The target was a DUF1935 domain-containing protein from Trypanosoma.

Target sequence: MGLSSSKLGQHKLLATPEIRGNMETWLFNGLLLRIIDTPTRTLAFFNNSKDYEFHITYLLKAGSGVQPLDKTALKSQSDGVRCEVVVYPLKTQRFIVGNVGSHESKIEALPLSDNYFRSHPNINERAYHRRLMPPSASWF

Starting minibinder sequence: MKLLLKKSIKETDDYTEITHIVAYPAKVDGIEGLLVINETFISKIDGGKIKMTAPAKYTFIPKSELLQ

Predicted starting complex, target first:
Amino acid sequence: MGLSSSKLGQHKLLATPEIRGNMETWLFNGLLLRIIDTPTRTLAFFNNSKDYEFHITYLLKAGSGVQPLDKTALKSQSDGVRCEVVVYPLKTQRFIVGNVGSHESKIEALPLSDNYFRSHPNINERAYHRRLMPPSASWF
Amino acid sequence: MKLLLKKSIKETDDYTEITHIVAYPAKVDGIEGLLVINETFISKIDGGKIKMTAPAKYTFIPKSELLQ
Repeated sequence: MGLSSSKLGQHKLLATPEIRGNMETWLFNGLLLRIIDTPTRTLAFFNNSKDYEFHITYLLKAGSGVQPLDKTALKSQSDGVRCEVVVYPLKTQRFIVGNVGSHESKIEALPLSDNYFRSHPNINERAYHRRLMPPSASWF
Repeated sequence: MKLLLKKSIKETDDYTEITHIVAYPAKVDGIEGLLVINETFISKIDGGKIKMTAPAKYTFIPKSELLQ
């Protein structure tokens, strides 16, 4: 238990993701799981946090043969194909399917939006904001 | 299987940047090769708030280009 080195560096899932894959990567020190299932060419994310929403943007090369999944927005533009989604706490979000070669991505961890609190009225928004403040800010 | 090619850390009082460059075998459109991922985690304090981002660049290198 406390002696076990098997627990060092492991991240604990707060809920079971709705899908898994053969290539899974922990991002943001365990707050986000990137799920790649190569047999189905599927990319998905699991938000392993209660305090953040993840804004995910992929910029794919022009002519990429991908399809958006679930709530993913796909927009063709002059420099490629842009895919975007927001992943809320403890949700699994299927992102895109298809063959993806070279590309760029950006993921942002943001505080929960006002819209989130309106759809989750049982969450104490005031306590959330106090909890989310960085420790150095509490000194001031 | 994943191979770590490079890891770097840049830190100041209000800024942390951790970069991993890793590569693994991949197959894209029936072509075998390497997928090289240059992934950066950035954490900073801006206006008293913690902001975290993770930009990444994925470069697929076909096996034919690796053998040259």

All structures and outcomes here were predicted by computer, and none was measured in the lab.

Round 1 introduced K2Q and V28T into the starting binder, and the modelled interaction got weaker. Binder loop position 2 only grazed target Thr25, as either lysine or glutamine. On strand 2, the binder's new Thr28 hydrogen-bonded to the backbone of target Val100, but its neighbour Asp29 stopped resting against target Asn99. The added polar bond apparently did not compensate, and both mutations were dropped.

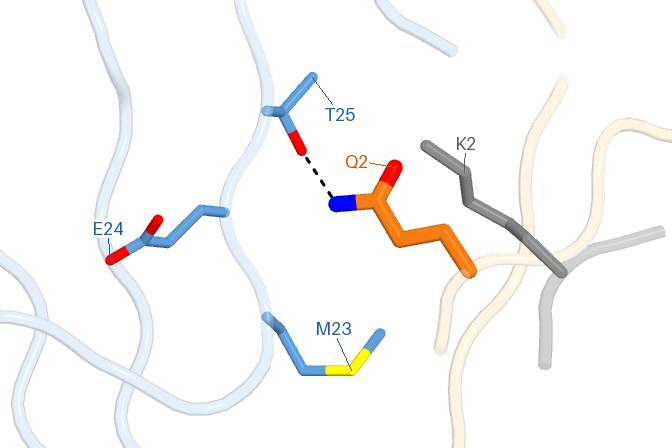
K2Q near target Met23, Glu24 and Thr25, with the old side chain in gray, the new one in orange and target residues in blue. Throughout, dashed lines are the polar contacts of just the one model drawn; the text follows the consensus of the predictions, so the two can differ.

Round 2 paired A54I with Y58W on binder strand 4 and underperformed in silico. Binder Ala54 and Tyr58 had made backbone hydrogen bonds to target Ile107 and His103, with their side chains reaching target Phe28 and Arg34, respectively. The mutant sat in a different pose, where neither new residue held a stable contact. The two effects could not be separated, and the starting design stayed.

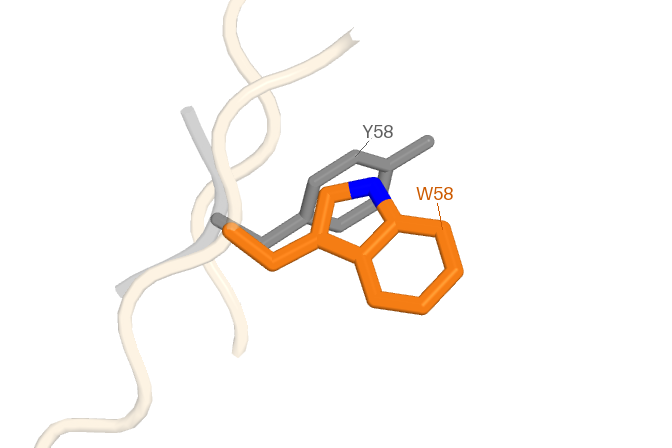
Y58W, with the old binder laid onto the new pose and no target residue close enough to draw.

Y58S, in round 3, was predicted to be tolerated. The binder's serine gave up the hydrogen bond to target Arg34, but kept the backbone pairing and packing with target His103 and added a hydrogen bond to it. Binder Asp29 also gained a backbone hydrogen bond with target Asn99. The tyrosine ring therefore seemed dispensable, but with no gain the mutation was not kept.

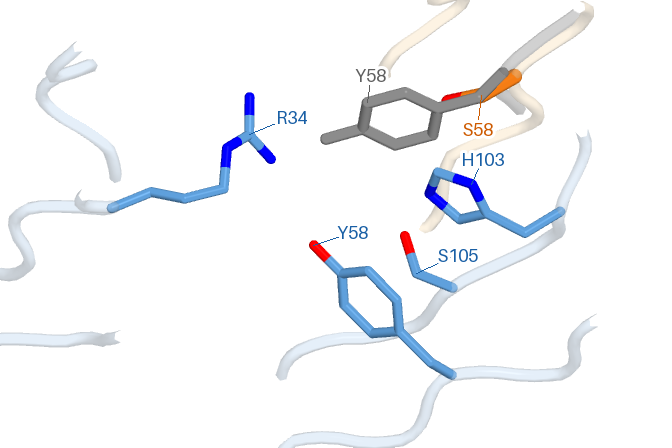
Y58S on the binder, with target Arg34, Tyr58, His103 and Ser105.

Round 4 tried I50W and K57S, which left the modelled interaction about as strong as before. On strand 4, binder Ile50 had lain against target Pro134, and binder Lys57 against target Glu104. The pose changed and neither replacement found a lasting partner, so the contacts did not explain the even result. Neither was adopted.

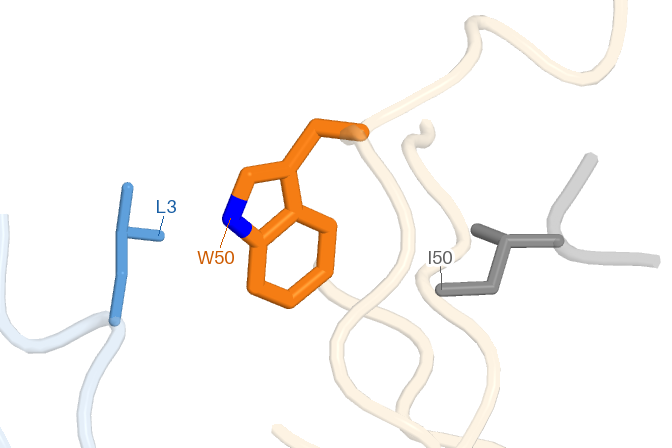
I50W near target Leu3, with the old binder laid onto the new pose.

The single mutation of round 5, F41Q, was expected to hurt. Phe41 on binder strand 3 had packed against target Phe28, whereas glutamine made no consistent contact and the binder sat differently. Replacing a ring with a polar amide probably removed hydrophobic support for the original pose, and the phenylalanine was retained.

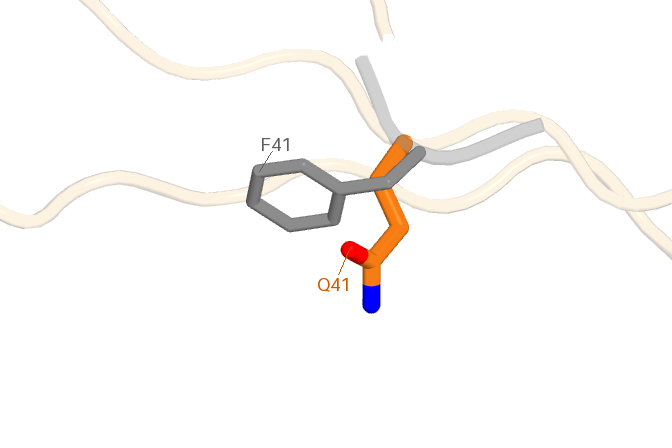
F41Q, with the old binder overlaid on the new pose and no target residue within drawing range.

Round 6 combined F41Y with T53F and was predicted to be severely damaging. Binder Phe41 had touched target Phe28, and binder Thr53 target Glu108. The mutant could not be placed on the target with confidence, leaving no new contacts to interpret. The starting sequence remained the best design so far.

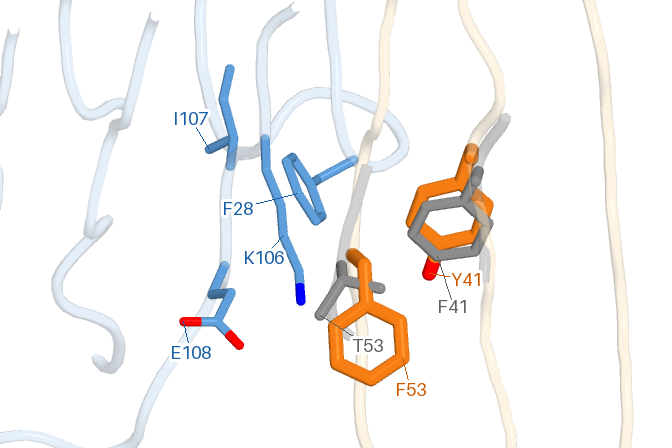
T53F and F41Y, with target Phe28, Lys106, Ile107 and Glu108.

Round 7 combined V28F with A54I and outperformed the starting design in silico. Where valine had only brushed the surface, binder Phe28 lay across the target loop of Asn99, Val100 and Gly101, though binder Asp29 lost its packing there. Binder Ile54 kept the backbone bond to target Ile107 and the contact with target Phe28, and also reached target Leu27. Larger hydrophobic side chains plausibly filled both sites better. Both mutations were carried forward, which also suggested that A54I had not been the sole problem in round 2.

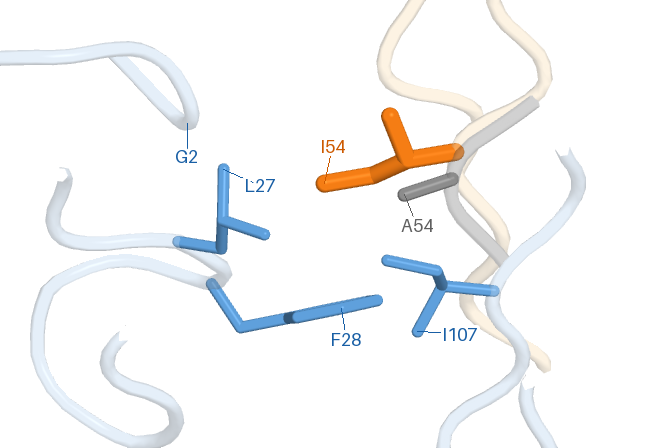
A54I, with target Gly2, Leu27, Phe28 and Ile107.

In round 8, E39K made the modelled interaction weaker. Glu39 on binder strand 3 had formed a salt bridge with target Arg34, while lysine had no regular partner in a changed pose. Repulsion between two positive side chains was a likely cause, and the mutation was discarded.

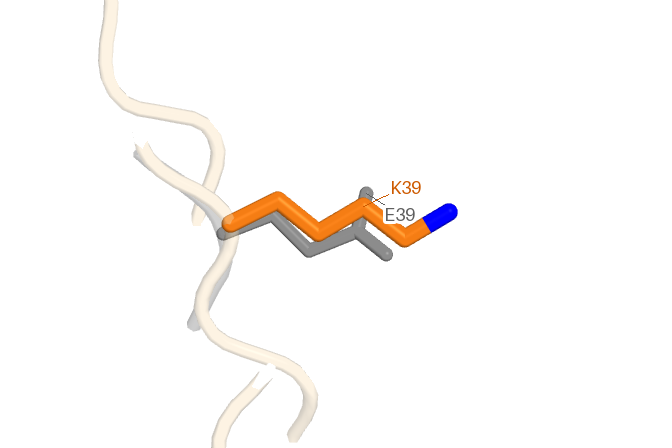
E39K, with the old binder superposed on the new pose and no target residue near enough to show.

E39W and Y58E, tested together in round 9, were predicted to be tolerated. Binder Trp39 traded the salt bridge for packing against target Leu3 and Phe140, while binder Glu58 took over the bridge to target Arg34 and stayed paired with target His103. Binder Lys51 also met target Leu110. The arginine could apparently be served from either position, but the swap brought no advantage and was not kept.

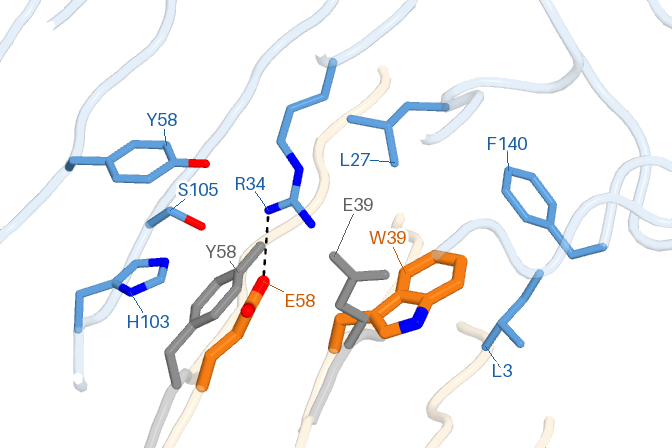
Y58E and E39W on the binder, with target Leu3, Leu27, Arg34, Tyr58, His103, Ser105 and Phe140.

Round 10 brought I18F and A56N, a pair expected to hurt. Ile18 on binder strand 2 had scarcely reached target Met1, and binder Ala56 had shared a backbone hydrogen bond with target Ser105. The binder took another pose, in which neither replacement engaged the target reliably. Which mutation caused the move was unclear, and both were dropped.

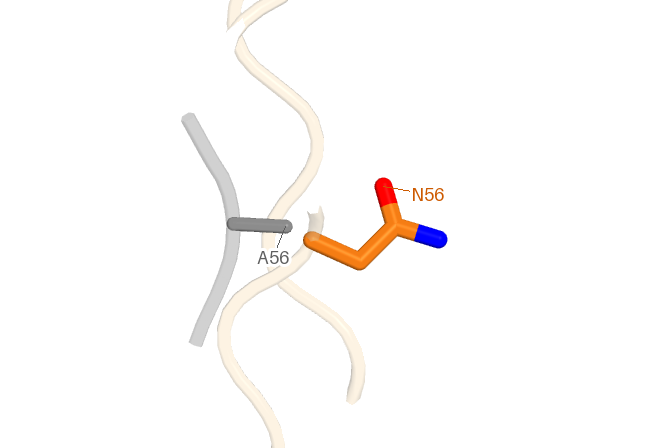
A56N, with the old binder laid onto the new pose and no target residue close enough to draw.

Round 11 tested Y58H alone, and the modelled interaction got stronger. Binder His58 preserved the backbone bond and packing with target His103 but lacked tyrosine's hydrogen bond to target Arg34. The smaller ring may have fitted more easily, although no new contact accounted for the gain. Y58H joined V28F and A54I in the best design so far.

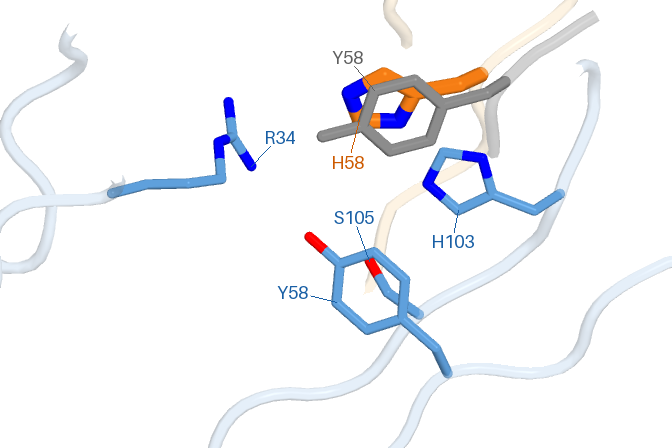
Y58H on the binder, with target Arg34, Tyr58, His103 and Ser105.

With F41Y and M52L, round 12 underperformed in silico. Binder Tyr41 still touched target Phe140 but no longer target Phe28. Binder Leu52 kept its contact with target Phe28 and its backbone bond to target Ala109, but its side chain left target Tyr52 and Ala109 for Pro135, Trp139 and Phe140. The pose shifted, and binder Ile54 parted from target Leu27. The new packing seemed a poor substitute for the old cluster, and neither mutation was retained.

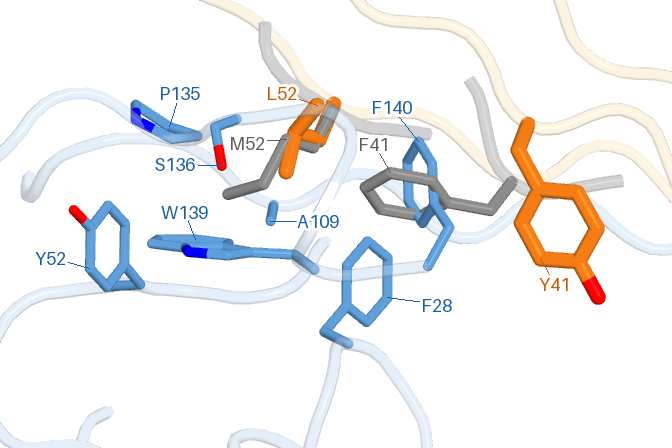
M52L and F41Y, with target Phe28, Tyr52, Ala109, Pro135, Ser136, Trp139 and Phe140.

Round 13 made F28Y and I54F, which together were expected to make little difference. Binder Tyr28 covered only Gly101 of the target loop. Meanwhile binder Phe54 spread over target Leu3, Leu27, Phe28 and Ile107, and binder Ile50 picked up target Leu132, Met133 and Pro134. Losses and gains may have cancelled, and the best design so far was unchanged.

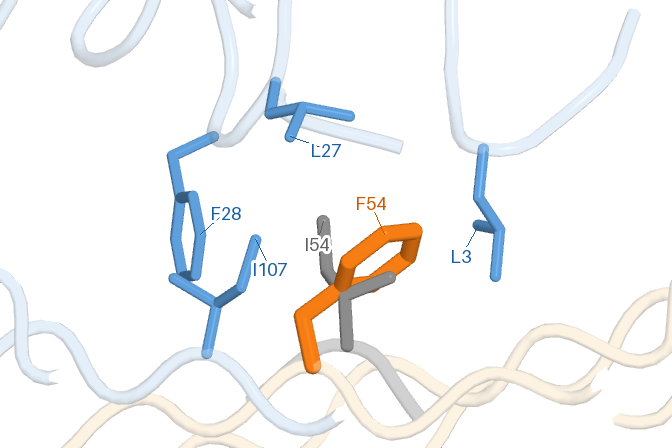
I54F, with target Leu3, Leu27, Phe28 and Ile107.

F41V and K57T followed in round 14, and the modelled interaction got much weaker. Binder Phe41 had rested on target Phe28 and Phe140, and binder Lys57 on target Glu104. In the altered pose, neither replacement held on to the target. The rejected pair fitted round 5's suggestion that the ring mattered, though K57T may have contributed.

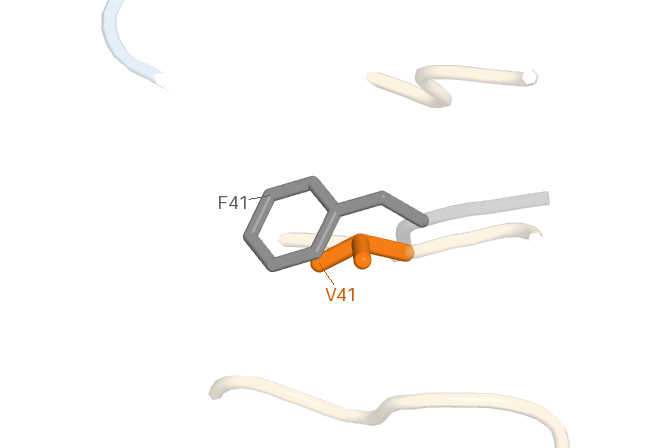
F41V, with the old binder overlaid on the new pose and no target residue within drawing range.

Round 15, with F28I and I54A, was predicted to be damaging. Binder Ile28 merely skimmed target Val100, and binder Ala54 kept its backbone bond and its contact with target Phe28 but fell short of target Leu27. Binder Ile50 regained target Pro134, which was apparently too little to replace the packing won in round 7. Both mutations were set aside.

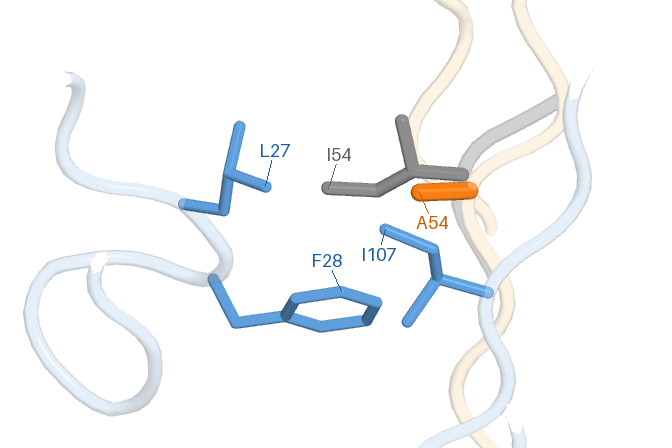
I54A, with target Leu27, Phe28 and Ile107.

Round 16 repeated E39K, now in the binder carrying His58, and it underperformed in silico by a wide margin. Again the salt bridge to target Arg34 vanished, the pose changed and the lysine found no stable contact. This reinforced the inference that positive charge was unwelcome here, and binder Glu39 stayed.

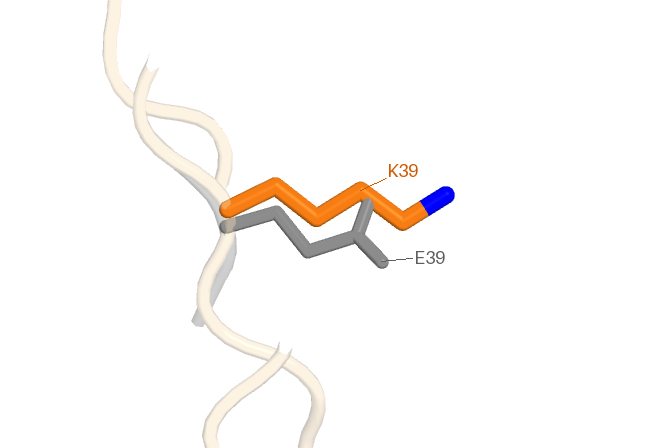
E39K, with the old binder superposed on the new pose and no target residue near enough to show.

In round 17, F28Y with I54A was expected to hurt. Binder Tyr28 touched only target Val100, and binder Ala54 lost target Leu27. The pose slid, bringing binder Thr16, Ile50 and Met52 against target Ala137, Pro134 and Pro135, respectively. This discarded variant differed from that of round 13 only in having alanine instead of phenylalanine at binder position 54, which pointed to the value of hydrophobic bulk there.

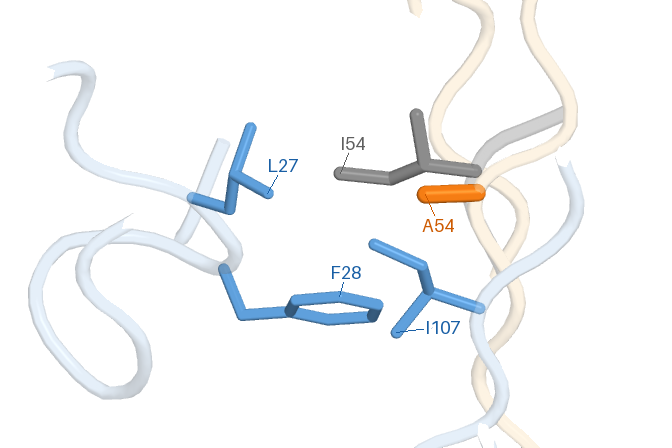
I54A, shown beside target Leu27, Phe28 and Ile107.

Round 18 introduced D29E and P55D, which were predicted to be advantageous. Binder loop position 29 remained in only marginal contact with target Asn99. On strand 4, binder Asp55 settled against target Lys106, which proline had hardly reached. Binder Ile18 and His20 also gained target Leu3, and binder Lys51 gained target Leu110. An acid beside a lysine, or a more regular strand without proline, could have helped, but neither mutation was tested alone. Both were carried forward.

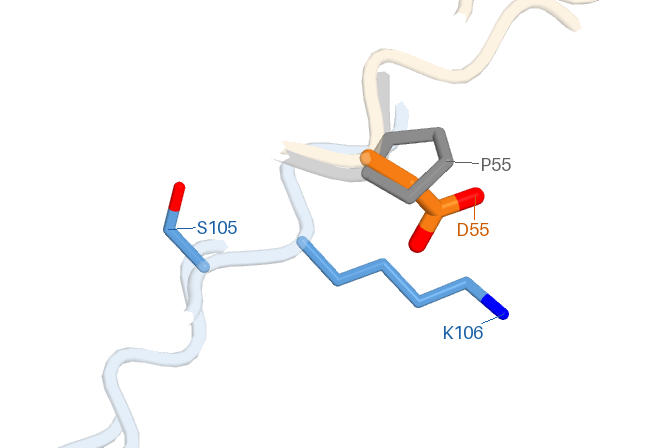
P55D, with target Ser105 and Lys106.

Round 19 added S43K and A56E and performed on a par with the best design so far in silico. Position 43 on binder strand 3 had no persistent target contact before or after. Binder Glu56 kept the backbone bond to target Ser105 and formed a salt bridge with target Arg34, while binder Ile18 lost target Leu3. The new charge pair came with no net gain, and the mutations were not adopted.

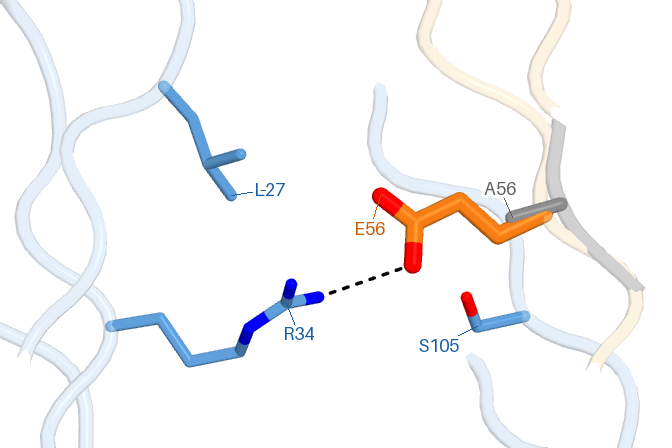
A56E, with target Leu27, Arg34 and Ser105.

The best design overall came from round 18 and carried V28F, D29E, A54I, P55D and Y58H. It far outperformed the starting design in silico, and its interface was predicted with confidence.

Final sequence: MKLLLKKSIKETDDYTEITHIVAYPAKFEGIEGLLVINETFISKIDGGKIKMTIDAKHTFIPKSELLQ

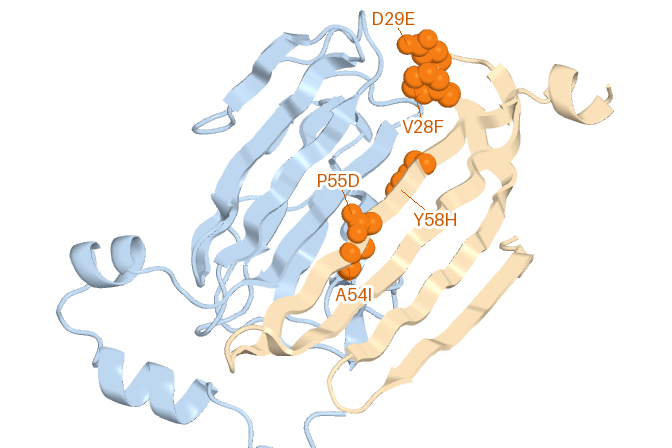
The whole final complex, with the target in pale blue, the binder in pale orange and the side chains that differ from the start as orange spheres.

The predictions favored a binder whose strand 4 paired with a target strand, through backbone hydrogen bonds from binder positions 52, 54, 56 and 58 to target Ala109, Ile107, Ser105 and His103. Beside that pairing, they favored a hydrophobic cluster around target Phe28, made of binder Phe41, Met52 and a residue at 54 large enough to reach target Leu27, such as isoleucine or phenylalanine. Phenylalanine at binder position 28 covered the target's Asn99 to Gly101 loop best, and histidine was the best residue tried at 58. Aspartate at binder position 55, facing target Lys106, was favored in combination with D29E. Glutamate suited binder position 39, although in the final model it met target Leu3 and Ser4 rather than Arg34.

The predictions argued most clearly against lysine at binder position 39, against replacing binder Phe41, and against shrinking binder positions 28 and 54 together. Variants that added a hydrogen bond or a salt bridge did not necessarily improve, whereas every accepted step preserved the strand pairing and the hydrophobic cluster.